# Side-chain swaps in a minibinder against a Bacteroidota NTP pyrophosphohydrolase

Target, NTP pyrophosphohydrolase: MSLYLFESQIASLKEAITAGLPGPTAHSKMAPAHRDRLINISRGPEYARKSGVLILLFPDEYEEINTVFIKRVEYEGVHSGQIAFPGGKFEDSDPDIIATAIREAEEEIGLKKESIQVVGRLSDLFVPPSNFIISPVIAQTPARPVFIPDMTEVAEIFAVPLRFFLNQDNSGEYKINYRNSPDISVPGFRYNNHLIWGATAMILSELLYIFGNVKSRRDHT

Starting binder: MSFDDVDDELLKRFMDAFQEVFEEVGKADEETFKKIMKESGIDIEKHPKFKNVYYIFLVLAIF

Computed backbone of the complex, before any changes:
């Protein structure tokens, strides 16, 4: 299979990452209410625990870039499944946060680390209520992997073409209802019956910013 | 979302308790949150305007 278009887009993403990331500017588009206030009263990110997520990029049959999400099993005390990139907490045995992201993806989606190549990193994201910094790691693989969920932690694995999220109809403000509490409205993305919000949406917003610039330049050339 | 009636000092106490849950349990846990708040002098269950505080932090803490 020809990978020319996919490889060209990955090269352009590498260039965009090196040129500078939008960071908080992109995150703010998907930031839920009170985020700035919570940051201001926090001890700040320097005391936060470390975590990593893997943004795995691979071509579909049209050479469009896809990424993969997991739906987590019901968290203790939580009824809604959270949509996230594969990932988890830094462990002392990890040599760095890139290793964290890869190890968690191996565990959660059966990823074979020999099949991927690291592309770069997005901006770190501080999450004050949980006191975590999330470090997003972008990696590529030349074809869609065969995903194997860890059924103890993962309820579903699904892939989405990134261009799907560039359509404004697929993002907006959504109500989250939890145990008959008042609805909470958050910005986010919707794909089928999945709602992506919070840190995952903020990270995705940054990814889409740089991906949107790459597609726009290609479309004009 | 109903943090509007909570001053920053009280909001920080709620957030510190929520963070402590993650440190003690490794994940969000409502019963541990209520216990920590009660030990600090705030019985969430006796204050109707605070009853949703845990769930608001859950939404804001999405990882």
């Amino acid at each position: 299979m020809s990978l020319y278009l996919f490889e060209s887009q990955i090269a352009s993403l590498k260039e965009a990452i090196t040129a500078g990331l939008p960071g908080p500017t992109a995150h703010s588009k998907m930031a839920p209410a009170h985020r700035d206030r919570l940051i201001n009263i926090s001890r700040g990110p320097e005391y936060a625990r470390k975590s990593g997520v893997l943004i795995l990029l691979f071509p579909d049959e049209y050479e469009e870039i896809n990424t993969v999400f997991i739906k987590r099993v019901e968290y203790e005390g939580v009824h809604s499944g959270q949509i996230a990139f594969p990932g988890g907490k830094f462990e002392d045995s990890d040599p760095d946060i890139i290793a964290t992201a890869i190890r968690e993806a191996e565990e959660e989606i059966g990823l074979k680390k020999e099949s991927i190549q690291v592309v770069g990193r997005l901006s770190d994201l501080f999450v004050p209520p949980s006191n975590f910094i999330i470090s997003p790691v972008i990696a590529q693989t030349p074809a869609r992997p065969v995903f194997i969920p860890d059924m103890t932690e993962v309820a579903e694995i699904f892939a989405v073409p990134l261009r799907f999220f560039l359509n404004q109809d697929n993002s907006g403000e959504y109500k989250i209802n939890y145990r008959n509490s008042p609805d909470i409205s958050v910005p986010g993305f919707r794909y089928n019956n999945h709602l992506i919000w919070g840190a995952t949406a903020m990270i995705l917003s940054e990814l889409l910013y740089i991906f949107g610039n790459v597609k726009s330049r290609r479309d004009h050339t | 979302m109903s943090f509007d009636d909570v001053d920053d000092e009280l909001l920080k106490r709620f957030m510190d308790a929520f963070q402590e849950v993650f440190e003690e349990v490794g994940k969000a846990d409502e019963e541990t949150f209520k216990k920590i708040m009660k030990e600090s002098g705030i019985d969430i269950e006796k204050h109707p305007k605070f009853k949703n505080v845990y769930y608001i932090f859950l939404v804001l803490a999405i990882f």

All structures and binding outcomes here are computer predictions, not measurements.

Candidate 1. D7M, D8I and F22V replace binder Asp7, which grazes target Arg37; Asp8, which forms a salt bridge with Arg37 and touches Ile41; and Phe22, which rests on Ser130. The candidate is expected to be a much weaker binder than the starting design. It cannot be placed reliably on the target. Losing the salt bridge may contribute, but the swaps cannot be separated.

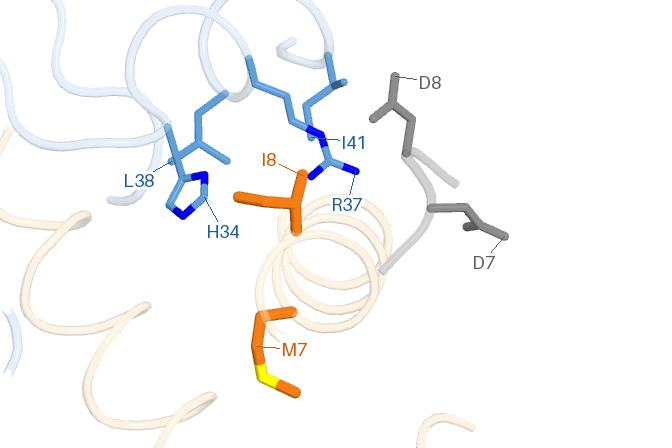
D8I and D7M laid onto the earlier pose near target Arg37 and Ile41, with old side chains gray, new ones orange and target residues blue. Each close-up shows one of several predicted models, with close polar atoms joined by dashes; the text counts only contacts that most of the models share.

Candidate 2. I62L alters a residue in the binder's C-terminal tail that touches target Gln82. Predicted affinity is essentially unchanged. Leucine meets target Val127 instead, apparently an even trade.

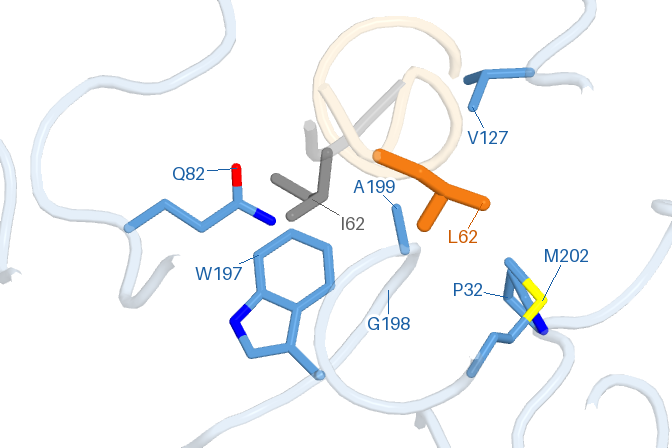
I62L with target Gln82, Val127 and Trp197.

Candidate 3. M1Q and K27Y replace binder loop residues that touch target Ile184 and Tyr75, respectively. The candidate comes out level in the prediction. Gln1 finds no lasting partner and Tyr27 lies against target Glu76, suggesting that neither original contact is essential.

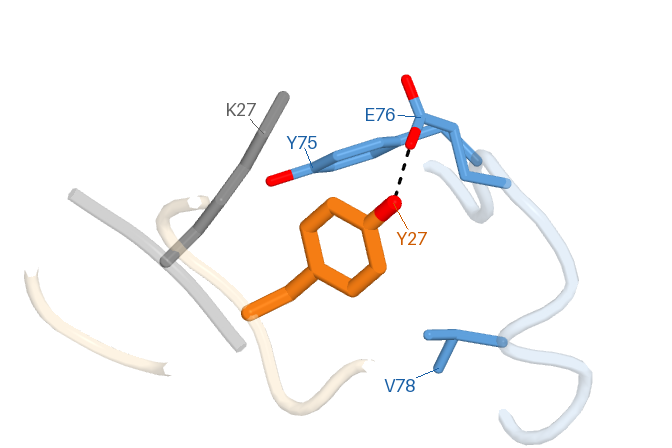
K27Y with target Tyr75, Glu76 and Val78.

Candidate 4. L11Y changes a leucine in binder helix 1 that nestles against target Arg37, Leu38 and Ile41. The swap is expected to reduce affinity. Tyrosine keeps these partners, but binder Met15 loses target Pro129 and binder Leu58 loses Val78. The larger ring may disturb how the helices sit.

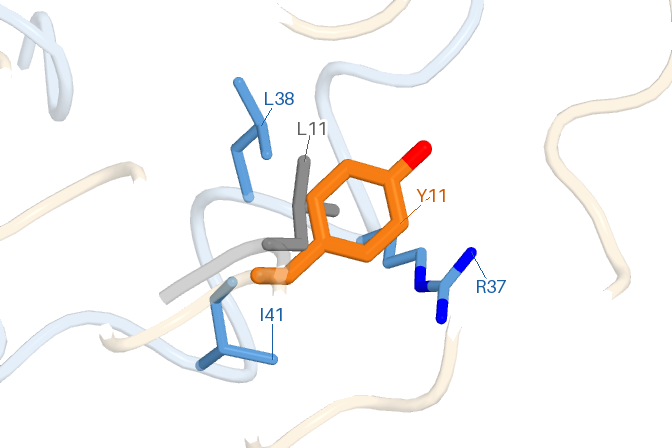
L11Y with target Arg37, Leu38 and Ile41.

Candidate 5. D4E alters a binder loop residue that brushes target His34, while M15L replaces a helix 1 methionine spanning target Leu38, Ile41, Ser42, Pro128 and Pro129. The predicted effect is neutral. Glu4 remains peripheral, and Leu15 keeps Ile41, Ser42 and Pro129, so a shorter hydrophobic side chain seems adequate.

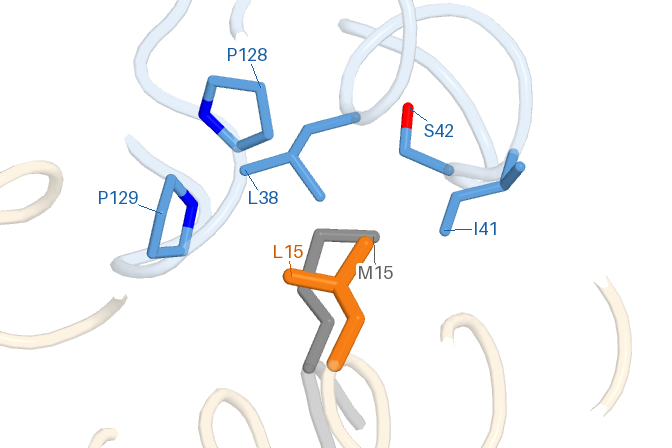
M15L with target Leu38, Ile41, Ser42, Pro128 and Pro129.

Candidate 6. F22Y adds a hydroxyl to the binder's helix 1 ring beside target Ser130. Affinity is expected to stay about the same. Tyrosine keeps the contact, and its hydroxyl gains no evident partner.

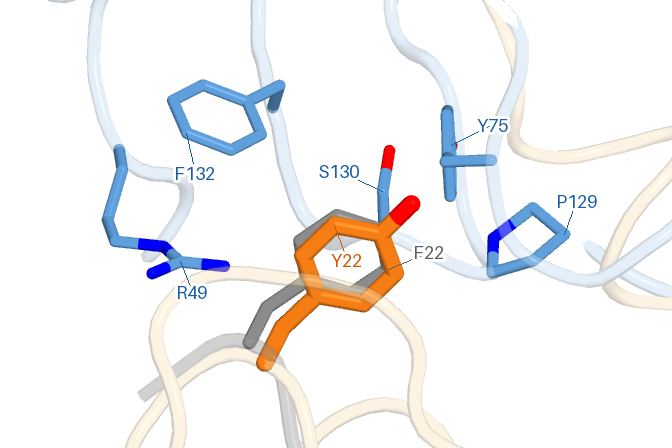
F22Y with target Ser130 and neighboring Pro129 and Phe132.

Candidate 7. I56R replaces an isoleucine in binder helix 3 that only skims target Ile184. The prediction shows little difference. Arginine lies more fully against Ile184 but forms no salt bridge, so its charge seems tolerated without being useful.

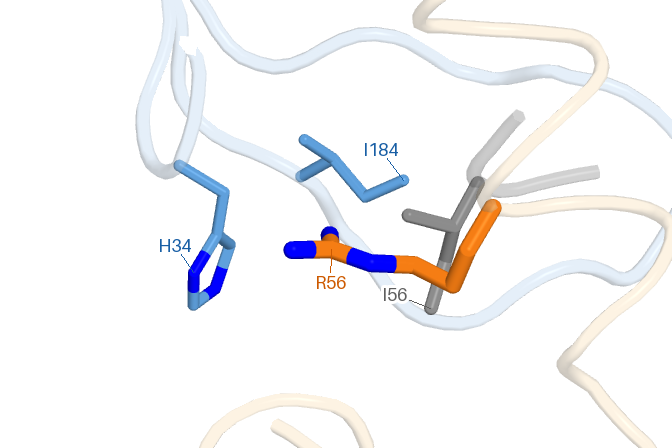
I56R with target His34 and Ile184.

Candidate 8. F18I and F22L remove the helix 1 rings touching target Pro129 and Ser130, and G26L replaces a binder loop glycine at the fringe of target Lys89. The candidate falls far behind in the prediction. Leu22 keeps Ser130 and adds Phe132, but Ile18 hardly reaches Pro129 and Leu26 only brushes the target's Gly77–His79 loop. Reduced cover over the proline or the loss of glycine's backbone freedom could be responsible.

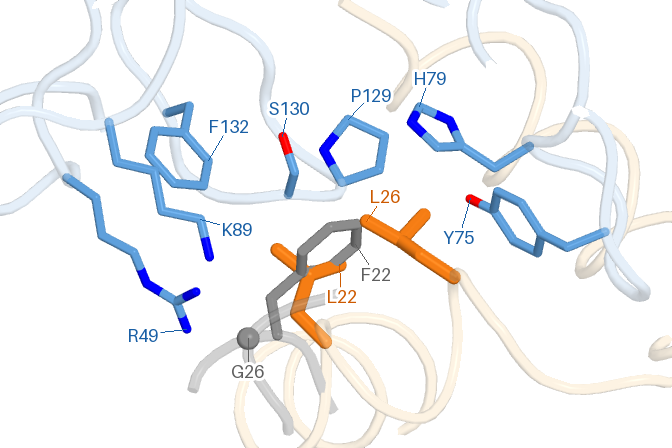
F22L and G26L with target His79, Lys89, Ser130 and Phe132.

Candidate 9. I62A and F63M change the binder's last two residues, which touch target Gln82 and Tyr75, respectively. The pair is expected to enhance affinity, and this candidate replaces the starting design as the best design so far. Ala62 meets target Trp197, while Met63 touches Ile134 and hydrogen-bonds through its backbone to Gln82. A slimmer, more flexible tail may settle in more easily, though neither swap can be credited alone.

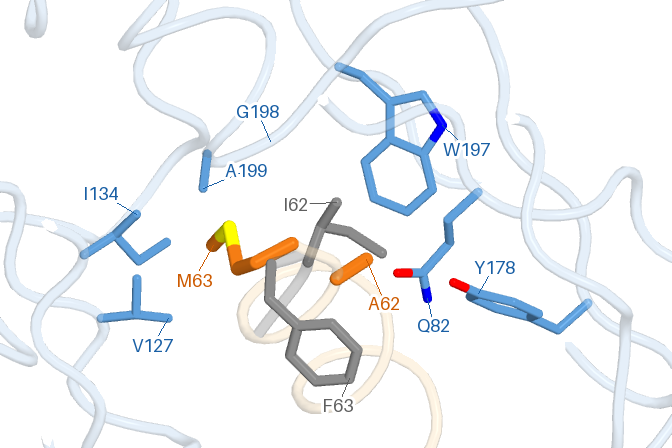
I62A and F63M with target Gln82, Ile134 and Trp197.

Candidate 10. L11F replaces the binder leucine against target Arg37, Leu38 and Ile41, and K27G removes the loop side chain touching Tyr75. The predicted effect is strongly negative. Phe11 keeps its partners, Gly27 merely grazes target Val78, and binder Met15 again loses Pro129. The echo of L11Y suggests that rings fit poorly at position 11, although the glycine may add to the cost.

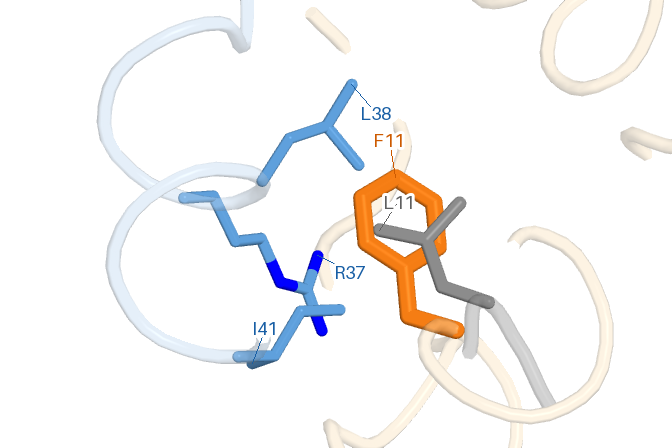
L11F with target Arg37, Leu38 and Ile41.

Candidate 11. F3I, F18W and L60F alter binder Phe3, which contacts target His34 and Arg37; Phe18, on Pro129; and Leu60, a helix 3 residue against Pro32 and Leu38. The candidate is expected to be a weaker binder. Ile3 and Trp18 keep their partners, and Phe60 additionally reaches target Arg35, Val127 and Pro129. The contacts do not clearly explain the decline, though the larger rings may crowd the area around Pro129.

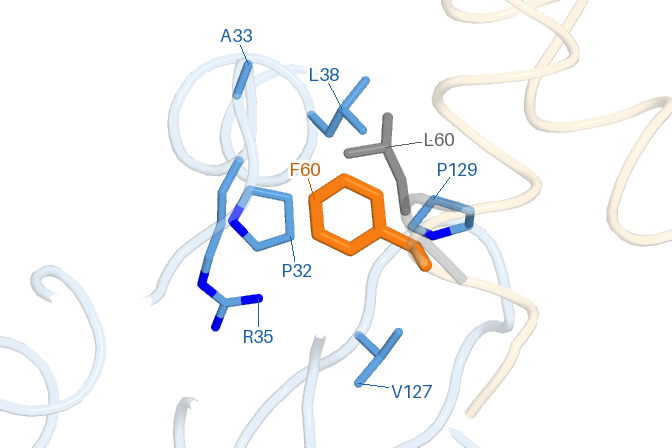
L60F with target Pro32, Arg35, Leu38, Val127 and Pro129.

Candidate 12. Y54H and L60V change binder helix 3, where Tyr54 hydrogen-bonds to target Glu76 and Leu60 touches Pro32 and Leu38. Together they are expected to reduce affinity sharply. His54 has no stable partner, Val60 scarcely reaches Leu38, and the binder shifts on the target. Both side chains may be too short to maintain the original attachments.

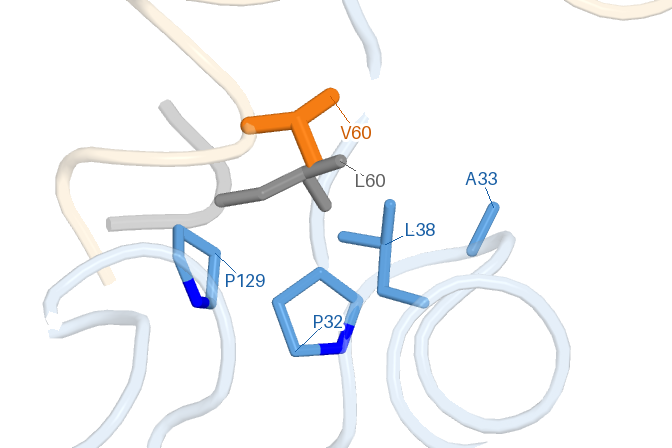
L60V with target Pro32, Ala33, Leu38 and Pro129.

Candidate 13. F22L and A62W replace the binder residues touching target Ser130 and Trp197, respectively. The candidate is predicted to bind about as well as the best design so far. Leu22 keeps Ser130 and Trp62 adds target His79 and Gln82, but binder Phe18, Lys27 and Tyr55 lose contacts. Gains and losses may cancel, and F22L alone seems unlikely to explain candidate 8.

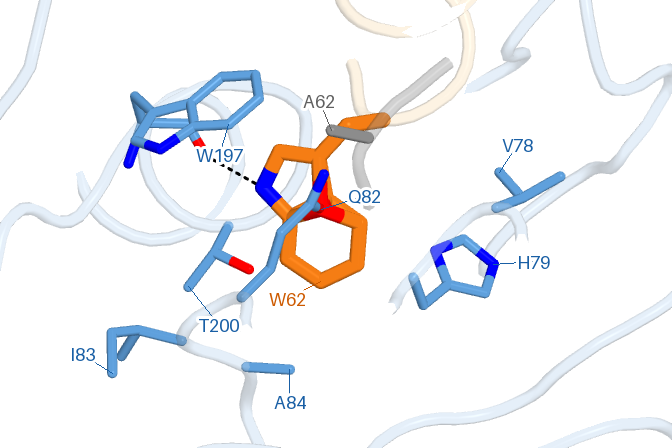
A62W with target His79, Gln82 and Trp197.

Candidate 14. F3Y modifies the binder ring against target His34, and L11K replaces the leucine against Arg37, Leu38 and Ile41. A much weaker binder is expected. No dependable binding arrangement emerges. Lysine would bring positive charge to a largely hydrophobic patch beside Arg37, a plausible cause, although F3Y is not tested alone.

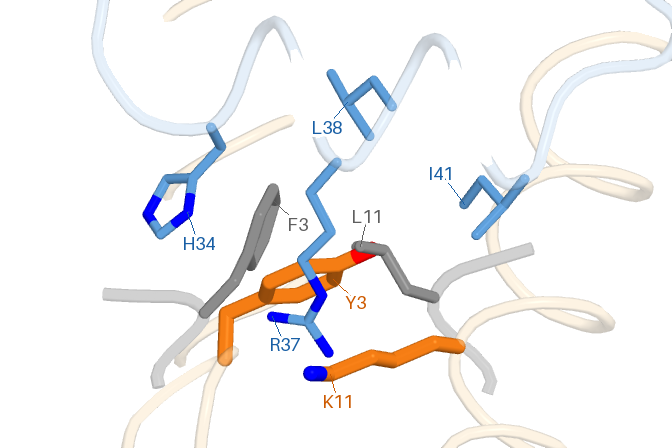
F3Y and L11K laid onto the earlier pose with target His34, Arg37, Leu38 and Ile41.

Candidate 15. L60N puts a polar amide in place of the helix 3 leucine touching target Pro32 and Leu38. The candidate comes out far ahead in the prediction and becomes the best design so far. Asn60 hydrogen-bonds to the backbone of target Ala33 while touching Leu38 and Pro129, and binder Asp16 gains a salt bridge with Arg43. The gain probably comes from satisfying that backbone group, which leucine, phenylalanine and valine side chains cannot do.

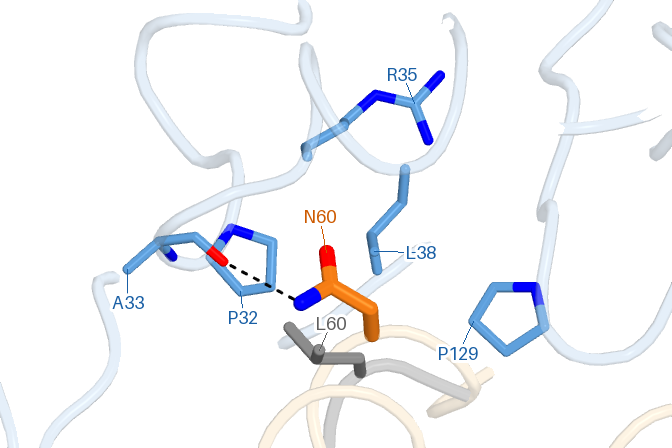
L60N with target Pro32, Ala33, Leu38 and Pro129.

Candidate 16. Q19E changes a helix 1 glutamine that hydrogen-bonds to the backbone of target Pro128 and touches Asn131, while E30R reverses a helix 2 charge that now has no regular target partner. The predicted effect is negative. Arg30 stays unengaged, and Glu19 pairs with target Arg43, but the Pro128 bond and binder Asp16's salt bridge disappear. Glutamate cannot donate a hydrogen bond to a backbone carbonyl, which may explain the loss, though E30R could contribute.

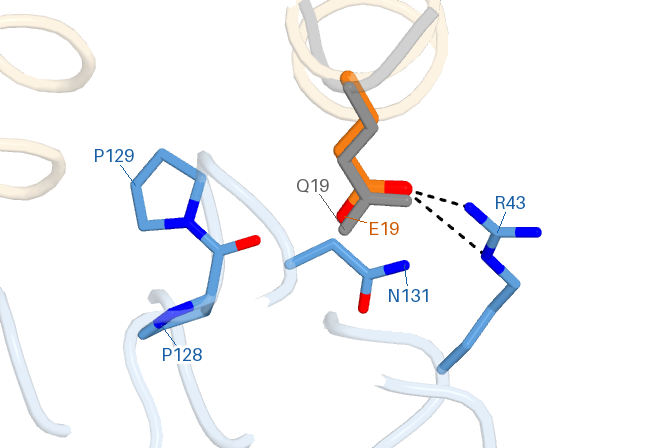
Q19E with target Arg43, Pro128 and Asn131.

Candidate 17. F22L replaces the binder ring on target Ser130, while K35L and K49E remove lysines in binder helices 2 and 3 that have no persistent target contact. The candidate is expected to be a stronger binder, and all three swaps are kept. Leu22 meets target Val78, binder Glu23 forms a salt bridge with target Arg49, and binder Asp4's backbone bonds to Arg37. Leu35 and Glu49 stay clear of the target. Since F22L appears earlier without a gain, the lysine swaps may help indirectly, perhaps by making the binder more negative near an arginine-rich surface.

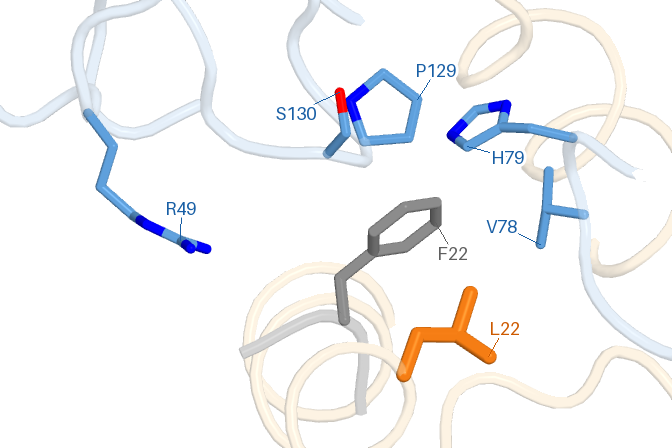
F22L with target Arg49, Val78 and Ser130.

Candidate 17 is the best design overall, carrying F22L, K35L, K49E, L60N, I62A and F63M. It comes out far ahead of the starting design in the prediction, and its interface is modelled with confidence.

Final binder: MSFDDVDDELLKRFMDAFQEVLEEVGKADEETFKLIMKESGIDIEKHPEFKNVYYIFLVNAAM

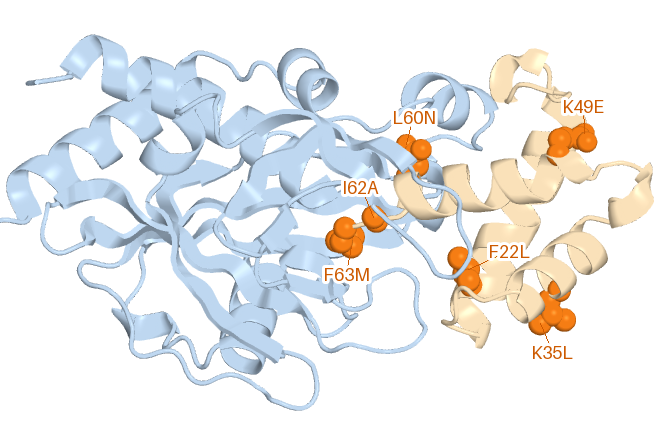
The final complex, with the target pale blue, the binder pale orange and side chains that differ from the start as orange spheres.

Against this target, the predictions favor a hydrophobic contact surface with precisely placed polar groups. On binder helix 1, that means leucine at 11 against target Arg37 and Ile41, methionine or leucine at 15, and phenylalanine at 18 over Pro129. Binder Gln19 and, most clearly, Asn60 supply amides for the target backbone at Pro128 and Ala33. Acidic binder residues 8, 16 and 23 pair with target Arg37, Arg43 and Arg49, and the binder's N-terminal backbone also holds Arg37.

At the other end, binder Phe57 covers target Leu38 and Pro129, and Val59 lies against Pro32, Ile184 and Trp197. The favored Ala62–Met63 tail makes backbone hydrogen bonds with target Ala199 and Thr200. Binder positions 22, 56 and 62 tolerate some variety.

The predictions argue against aromatic rings at position 11 and against bulk added merely to touch more of the target. On evidence from combined swaps only, they also disfavor lysine at 11, glutamate at 19, valine or phenylalanine at 60, and giving up Asp8, Phe18 or Tyr54.